# Fitting an antibody to acylphosphatase

A tyrosine just inside the N-terminus of acylphosphatase marks this site, which extends across a strand bearing a lysine to a helical surface. The binder is an antibody Fv, numbered sequentially along each chain. Its structures and changes in binding all come from computer prediction, with no laboratory measurement.

Target: MSYCRATIKCYGLVQGVGYRYYCNRSALAIGLTGWVKNCSDSTVELVVEGKRNNIEIILEELKIGPSSANVTKIDIKWGEYKNEFNGFEVRF

Starting antibody: VH: EVKLLESGPGLVQPSQTLSLTCTVSGFSLKDYDLSWVRQPPGKGLEWIAAIDWPEIKVYNSALKSRLSINRDTSKSQVFLKMNSLQTEDTAIYFCTREEVGGLLEYWGPGTMVTVSS VL: DIQMTQSPPSLSASLGDKVTITCQASQDVYKLLAWYQQKPGKAPRQLIRYISELALGTPSRFSGSGSGRDFSFSISNVASEDIASYYCLQDLRQDTFGAGTKLEIK

Predicted starting complex, target first:
Amino acid sequence: MSYCRATIKCYGLVQGVGYRYYCNRSALAIGLTGWVKNCSDSTVELVVEGKRNNIEIILEELKIGPSSANVTKIDIKWGEYKNEFNGFEVRF
Amino acid sequence: EVKLLESGPGLVQPSQTLSLTCTVSGFSLKDYDLSWVRQPPGKGLEWIAAIDWPEIKVYNSALKSRLSINRDTSKSQVFLKMNSLQTEDTAIYFCTREEVGGLLEYWGPGTMVTVSS
Amino acid sequence: DIQMTQSPPSLSASLGDKVTITCQASQDVYKLLAWYQQKPGKAPRQLIRYISELALGTPSRFSGSGSGRDFSFSISNVASEDIASYYCLQDLRQDTFGAGTKLEIK
């Protein structure tokens, strides 16, 4: 299956450092749909849909982040493509 | 053995609708995505459409208004329609299989379509 | 849409030469870049995928390199069977081929 879905959780210094906007720009450039948000446990969560290769590309971008971030861990849960989203958005 | 074979009308007139079939064997259309690529005589390759799981259809933006791609998994066939044909649509039309994650590894031999009055 | 600018449009080489073909994408295409060979009257054949990975059956005298927007394809020790047209392809978005490079042997 080319098209799939991933729920991604990013750990480290990822809030208050421009990380959500970095994620948004990356998703738009790569051509993924979904959303990104800050979580109350100081993590950042994404849900993305698109081709498997494109999701694998954003995972590498998420490991880097903006210069002010320090990403220490990324957890991924793969799932089925639902065609749920029309674009990519930052949620609050 | 993976095989793809295009079939089509050969000669068609302007303003008519092109109907192409790609018949595949050696794999299931449930597992792989197919693309159509065309090549005008003496010119380069142009990707035109793909159909993906579960029924994701993607079209070349310049041609989108004239294209329709469909499949019948039980017959191992993918179909391409192109409306409002013009002489510039004269080309060899290839079907090709996308590998998991996209990239065109397996190609059919192509079928020539000539659009002429 | 992502545009692929391929150069040169044609090359003439002697047997044993090294030749290099380039492609530039209008945006970052990450690793999703492949190279195809098309001999006259035949379907294209994938030679290289993911920038530099040789496809099955591709001779080692073929190579690819690059990143981001700028990519190169080289044939070392050019042989007569290399008479063909060569195309780059990006697969990040809607697939886009370069315009092609026709290789002739002197």

Each candidate is made from, and compared with, the parent sequence, meaning the best design so far.

## The target's N-terminus and N53

Problem. Heavy-chain I56 lies against target Y3 and Y81. What does a swap of I to L at position 56 do?

Solution. Predicted binding is about the same, and the parent sequence stays. Leucine reaches both tyrosines, so either shape of this greasy side chain seems to serve.

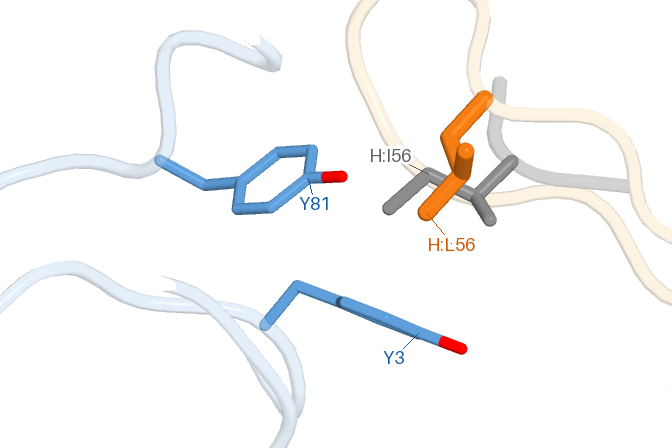
Heavy-chain I to L at position 56 near target Y3 and Y81, with the old side chain gray, the new one orange and target residues blue. Throughout, dashed lines are the polar contacts of just the one model drawn; the discussion ignores those that don't recur across predictions.

Problem. Heavy-chain K30 grazes target M1, and light-chain Y50 hydrogen-bonds to target N53. What follows from K to E at position 30 and Y to T at position 50?

Solution. Predicted binding weakens, and the pair is dropped. Heavy-chain E30 still grazes M1, but light-chain T50 makes no lasting contact. Threonine is probably too short to reach N53, though neither swap is tested alone.

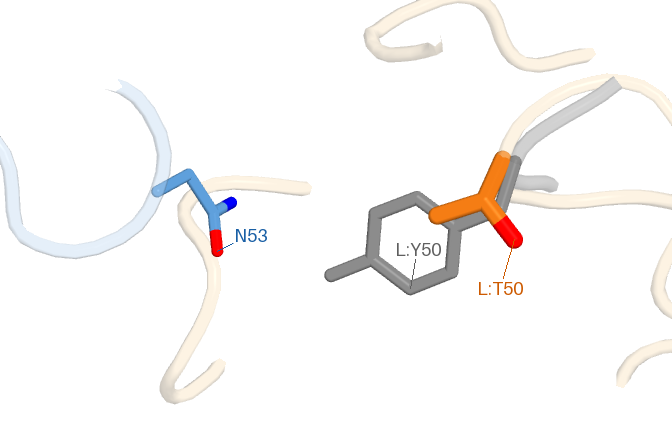
Light-chain Y to T at position 50, with target N53.

Problem. Heavy-chain W53 rests on target M1. How does W to D at position 53 fare?

Solution. Predicted binding is stronger, making this the parent sequence. Aspartate still rests on M1, so the contacts leave the gain unexplained. A small acid may suit the exposed amino terminus better than a bulky ring.

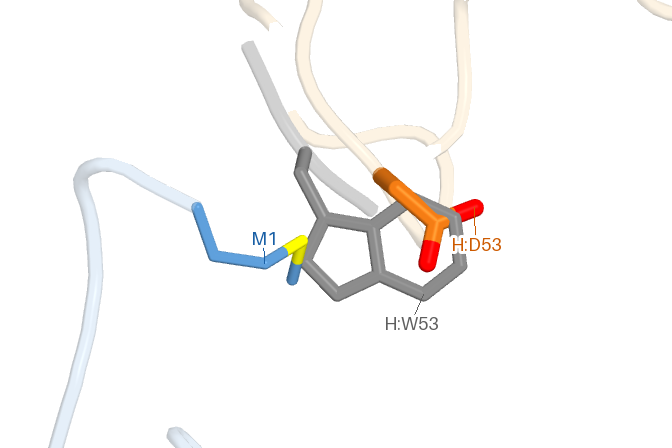
Heavy-chain W to D at position 53, with target M1.

Problem. Heavy-chain D52 hydrogen-bonds to the backbone of target S2. What about D to L at position 52?

Solution. The candidate is set aside with much weaker predicted binding. Leucine meets target Y3 but cannot make the hydrogen bond. On the heavy chain, I56 also loses Y3, E98 its salt bridge to target K51, and G101 its bond to target N53. In this parent sequence, leucine seems to unsettle the wider fit.

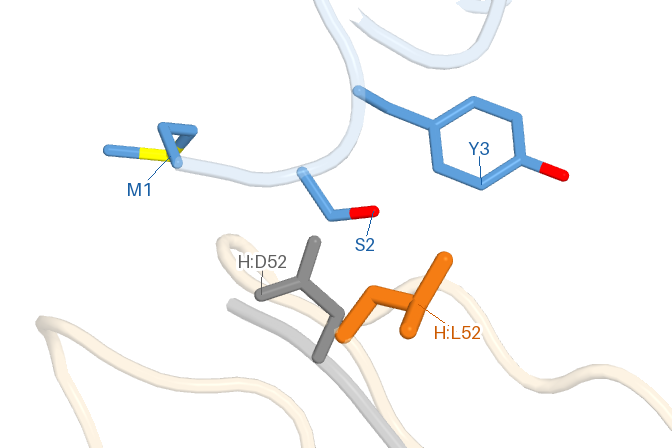
Heavy-chain D to L at position 52, with target M1, S2 and Y3.

## CDR-H2, CDR-H3 and the light-chain loops

Problem. Heavy-chain V100 brushes target M1, and light-chain R93 hydrogen-bonds to the backbone of target L28 and A29. What comes of V to D at position 100 and R to K at position 93?

Solution. Both are carried forward, as predicted binding strengthens. Heavy-chain D100 brushes target N53, light-chain K93 keeps the bond to L28, and light-chain D91 loses a salt bridge to target K51. These contacts offer no clear reason for the gain.

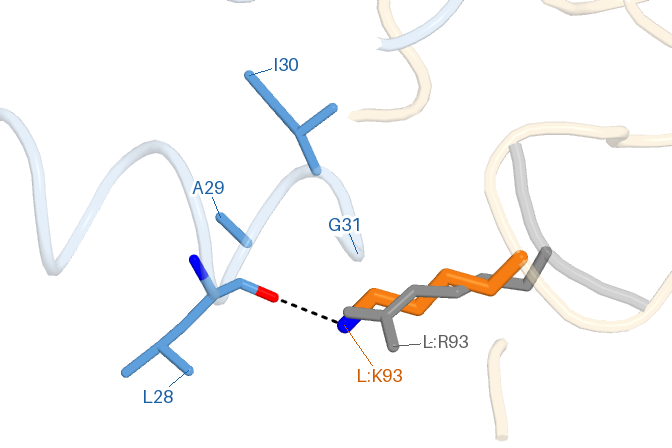
Light-chain R to K at position 93, with target L28, A29, I30 and G31.

Problem. Heavy-chain P54 has no regular contact with the target. Does P to N at position 54 matter?

Solution. Predicted binding hardly moves, so the parent sequence stands. Asparagine skims target S2 and Y3. Heavy-chain D33 and D52 gain bonds to the target's N-terminal backbone, while other bonds there and the heavy-chain E98 salt bridge go. The exchanges may cancel.

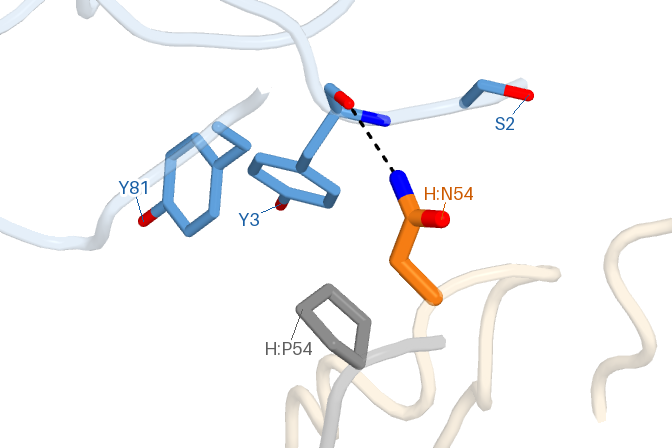
Heavy-chain P to N at position 54, with target S2, Y3 and Y81.

Problem. Heavy-chain V58 grazes target Y3. On the light chain, K31 leans on target I57, L32 on target N53 and I57, and D91 skims target K51 and N54. What happens with V to I at position 58, K to F at position 31, L to S at position 32 and D to N at position 91?

Solution. Stronger predicted binding makes this the parent sequence. Heavy-chain I58 packs against Y3. Light-chain F31 covers N53 and I57, S32 only skims the helix, and N91 forms a backbone hydrogen bond with K51. Heavy-chain G101 gains backbone bonds to target S2 and K51, although the heavy-chain E98 salt bridge is lost. A ring plausibly suits greasy I57 better than lysine does, but the credit cannot be divided.

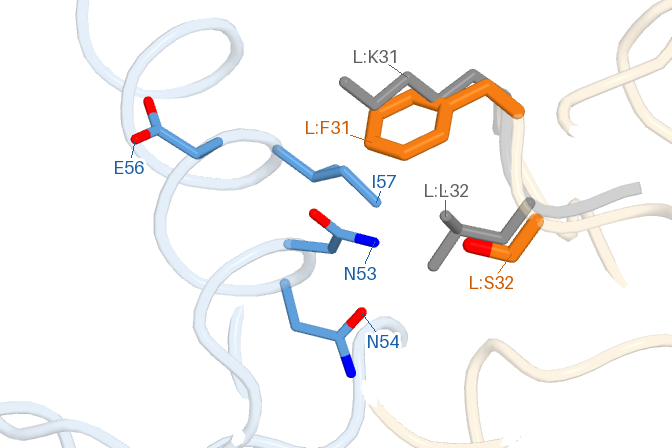
Light-chain K to F at position 31 and L to S at position 32, with target N53, N54, E56 and I57.

Problem. Heavy-chain D52 now sits against target M1, and heavy-chain D100 brushes target S2 and N53. What do D to W at position 52 and D to H at position 100 bring?

Solution. Predicted binding is far weaker, and the candidate is discarded. No reliable complex emerges. The larger rings may crowd the target's N-terminus.

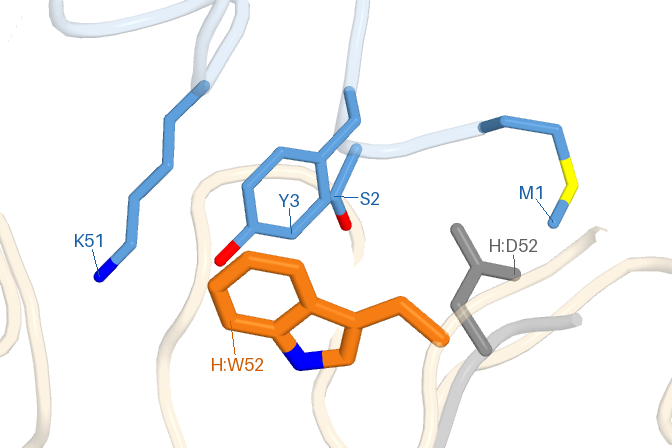
Heavy-chain D to W at position 52, laid onto the parent sequence's pose, with target M1, S2, Y3 and K51.

Problem. Light-chain F31 covers target N53 and I57, while light-chain L92 packs against target I30 and bonds through the backbone with target N54. How do F to Y at position 31 and L to P at position 92 fare?

Solution. With much weaker predicted binding and an uncertain placement, neither is kept. Proline lacks a backbone NH and restricts the loop, which could disturb the N54 bond, but the added hydroxyl may also contribute.

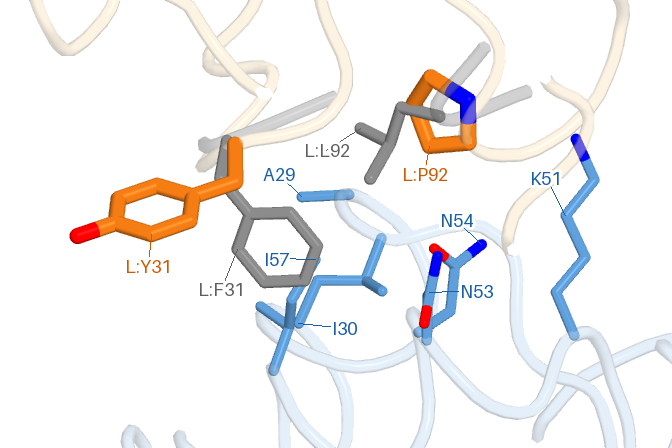
Light-chain F to Y at position 31 and L to P at position 92, laid onto the parent sequence's pose, with target A29, I30, K51, N53, N54 and I57.

Problem. Heavy-chain D52 touches target M1, and heavy-chain I58 touches target Y3. What results from D to L at position 52 and I to V at position 58?

Solution. Predicted binding is essentially level, and the parent sequence remains. On the heavy chain, L52 takes up Y3 as V58 lets go, and G101 loses its bond to target S2. Leucine's earlier cost is absent, suggesting that its effect depends on its surroundings.

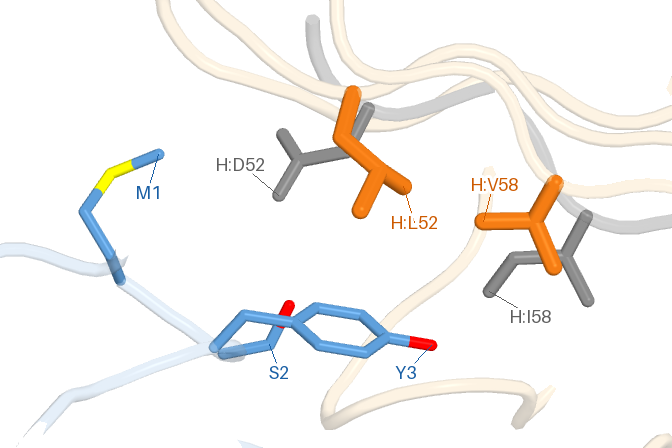
Heavy-chain D to L at position 52 and I to V at position 58, with target M1, S2 and Y3.

## Around target K51 and the helices

Problem. Heavy-chain G101 makes backbone bonds with target S2 and K51, and light-chain F31 lies on target N53 and I57. What about G to L at position 101 and F to Q at position 31?

Solution. Predicted binding weakens sharply, no dependable pose appears, and both are dropped. Leucine may not fit where glycine approaches so closely, and glutamine gives up the ring over I57. Either could be responsible.

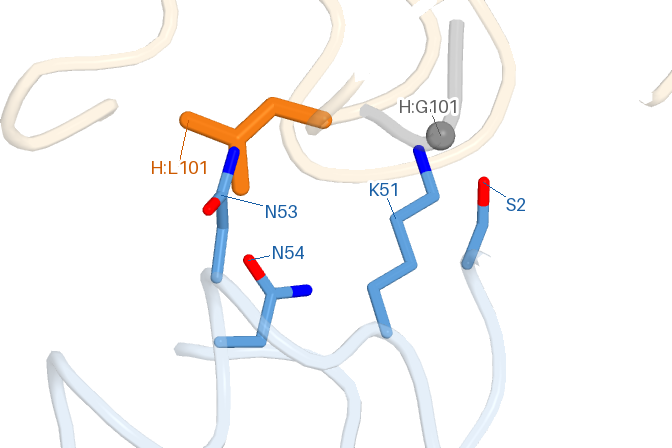
Heavy-chain G to L at position 101, laid onto the parent sequence's pose, with target S2, K51, N53 and N54.

Problem. Heavy-chain I56 meets target Y3 and Y81, and light-chain F31 meets target N53 and I57. What do I to M at position 56 and F to L at position 31 do?

Solution. This candidate is rejected for far weaker predicted binding, with its docking unresolved. Both swaps stay hydrophobic, so shape probably matters at one or both positions.

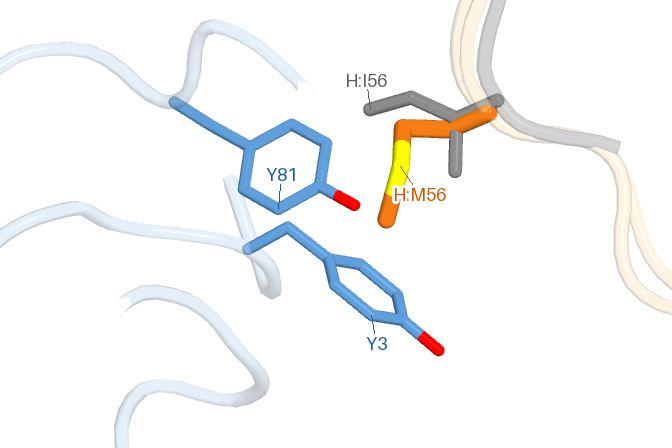
Heavy-chain I to M at position 56, laid onto the parent sequence's pose, with target Y3 and Y81.

Problem. Light-chain L92 contacts target I30 and N54, and light-chain D95 grazes target K51. What follows from L to M at position 92 and D to S at position 95?

Solution. Predicted binding is much weaker and the pose doubtful, so the parent sequence holds. Flexible methionine may fit I30 less snugly, while serine removes a negative charge near K51.

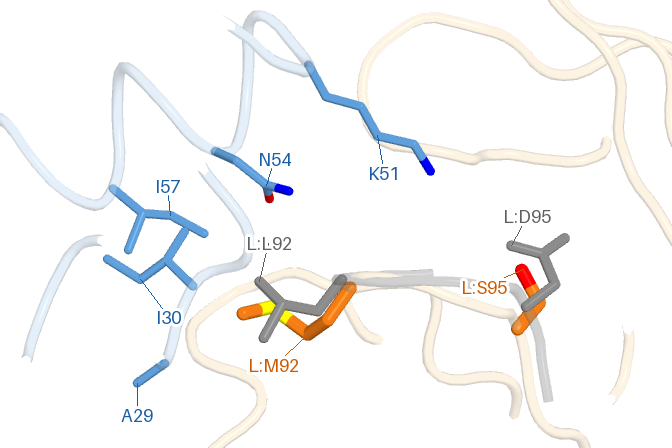
Light-chain L to M at position 92 and D to S at position 95, with target A29, I30, K51, N54 and I57.

Problem. Light-chain D95 only grazes target K51. What does D to P at position 95 do alone?

Solution. Weaker predicted binding rules it out. Proline makes no lasting contact, and heavy-chain G101 trades its bonds with target S2 and K51 for one with target N53. New bonds from light-chain N91 to K51 and K93 to target A29 do not compensate. The lost charge or a stiffer loop may shift the fit.

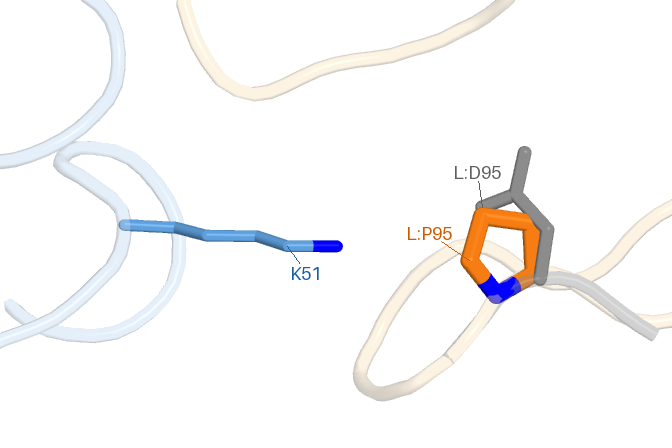
Light-chain D to P at position 95, with target K51.

Problem. Heavy-chain I56 rests on target Y3 and Y81, and light-chain F31 on target N53 and I57. How do I to R at position 56 and F to G at position 31 fare?

Solution. Predicted binding becomes far weaker, with no trustworthy arrangement, and neither swap survives. Putting a charge against the tyrosines and uncovering I57 probably sacrifices hydrophobic packing on both sides.

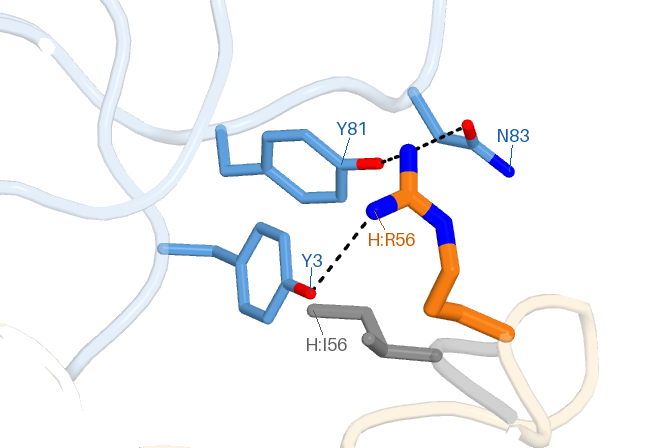
Heavy-chain I to R at position 56, laid onto the parent sequence's pose, with target Y3, Y81 and N83.

Problem. Heavy-chain P54 makes no lasting contact, and heavy-chain I58 touches target Y3. Light-chain S32 skims target N54 and I57, and light-chain N91 bonds with target K51. What comes of P to N at position 54, I to V at position 58, S to Y at position 32 and N to S at position 91?

Solution. The set is discarded, its predicted binding much weaker and its pose unsettled. Both heavy-chain swaps have appeared in neutral candidates, so suspicion falls on the light chain, where tyrosine might crowd F31.

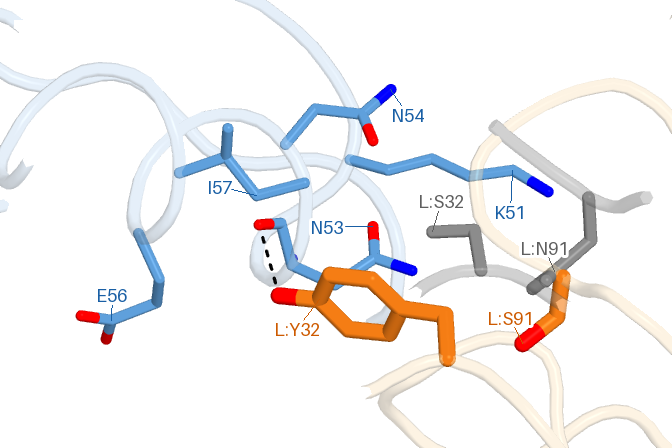
Light-chain S to Y at position 32 and N to S at position 91, with target K51, N53, N54, E56 and I57.

## Target Y81 and I30

Problem. Heavy-chain D52 touches target M1, while heavy-chain P54 has no steady partner. What happens with D to L at position 52 and P to N at position 54?

Solution. Predicted binding is stronger, and this becomes the parent sequence. On the heavy chain, L52 packs against target Y3 and Y81, N54 hydrogen-bonds to the Y81 backbone, and I56 reaches target K82 and N83. D100 gains a backbone bond with target S2 as D33 loses its bond there. Neither swap helped alone in earlier parent sequences, so they may cooperate, with proline's removal letting the loop seat leucine.

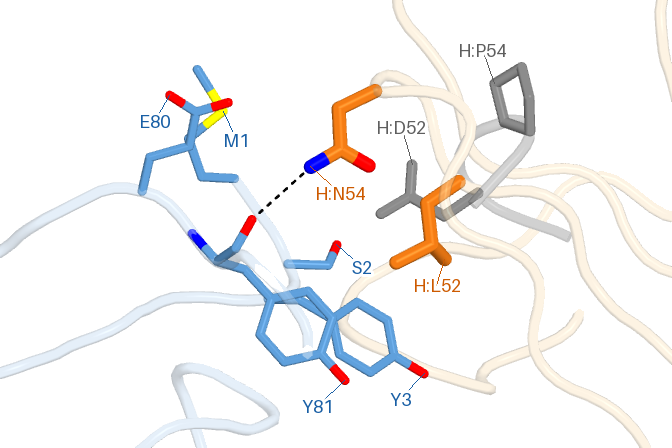
Heavy-chain D to L at position 52 and P to N at position 54, with target M1, S2, Y3, E80 and Y81.

Problem. Light-chain L92 packs against target I30 and shares a backbone bond with target N54. What does L to G at position 92 do?

Solution. Predicted binding is far weaker, no credible pose remains, and leucine stays. Glycine could still bond through its backbone, so the loss probably reflects missing packing or a looser loop.

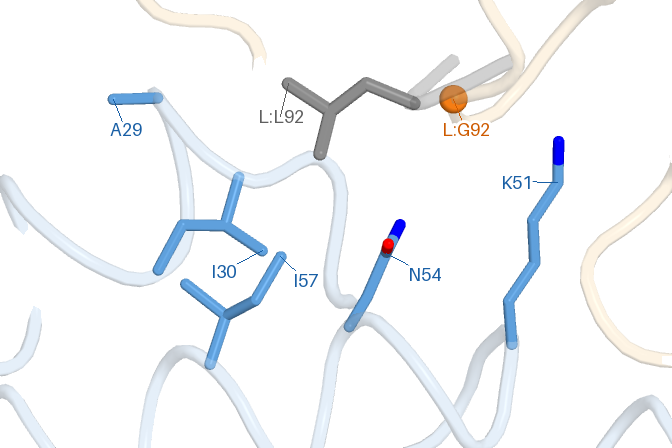
Light-chain L to G at position 92, laid onto the parent sequence's pose, with target A29, I30, K51, N54 and I57.

## The whole interface

The best design has a confidently modelled interface and far stronger predicted binding than the start. It carries heavy-chain L52, D53, N54, I58 and D100, and light-chain F31, S32, N91 and K93.

Final antibody: VH: EVKLLESGPGLVQPSQTLSLTCTVSGFSLKDYDLSWVRQPPGKGLEWIAAILDNEIKIYNSALKSRLSINRDTSKSQVFLKMNSLQTEDTAIYFCTREEDGGLLEYWGPGTMVTVSS VL: DIQMTQSPPSLSASLGDKVTITCQASQDVYFSLAWYQQKPGKAPRQLIRYISELALGTPSRFSGSGSGRDFSFSISNVASEDIASYYCLQNLKQDTFGAGTKLEIK

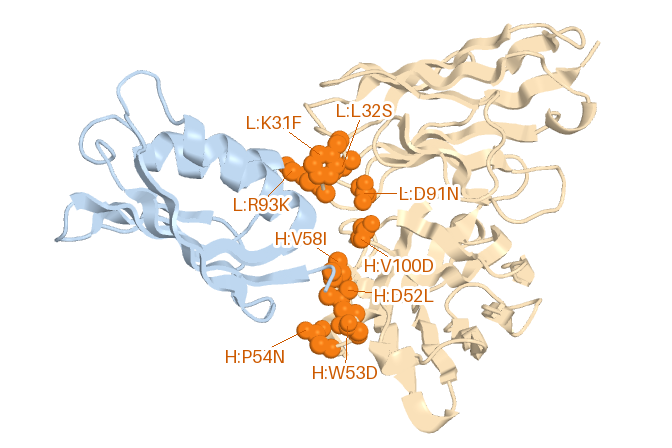
The final complex, with the target pale blue, the binder pale orange and side chains that differ from the start as orange spheres.

The predictions favor aliphatic side chains at heavy-chain 52, 56 and 58 against target Y3 and Y81, with leucine at 52 accompanied by asparagine at 54 to bond with the Y81 backbone. At heavy-chain 53 they prefer aspartate to tryptophan.

In the middle, they favor backbone bonds from heavy-chain D100 to target S2, and from heavy-chain G101 and light-chain N91 to target K51, with light-chain D95 nearby. On the helices, they favor light-chain Y30, F31 and L92 over target I30 and I57, light-chain Y50 reaching target N53, and light-chain K93 bonding to the target L28 backbone.

The clearest swaps to avoid are glycine at light-chain 92 and proline at light-chain 95. Replacing light-chain F31 or Y50, enlarging heavy-chain G101, or putting tryptophan at heavy-chain 52 also accompanies weaker predicted binding, though only in combination with other swaps.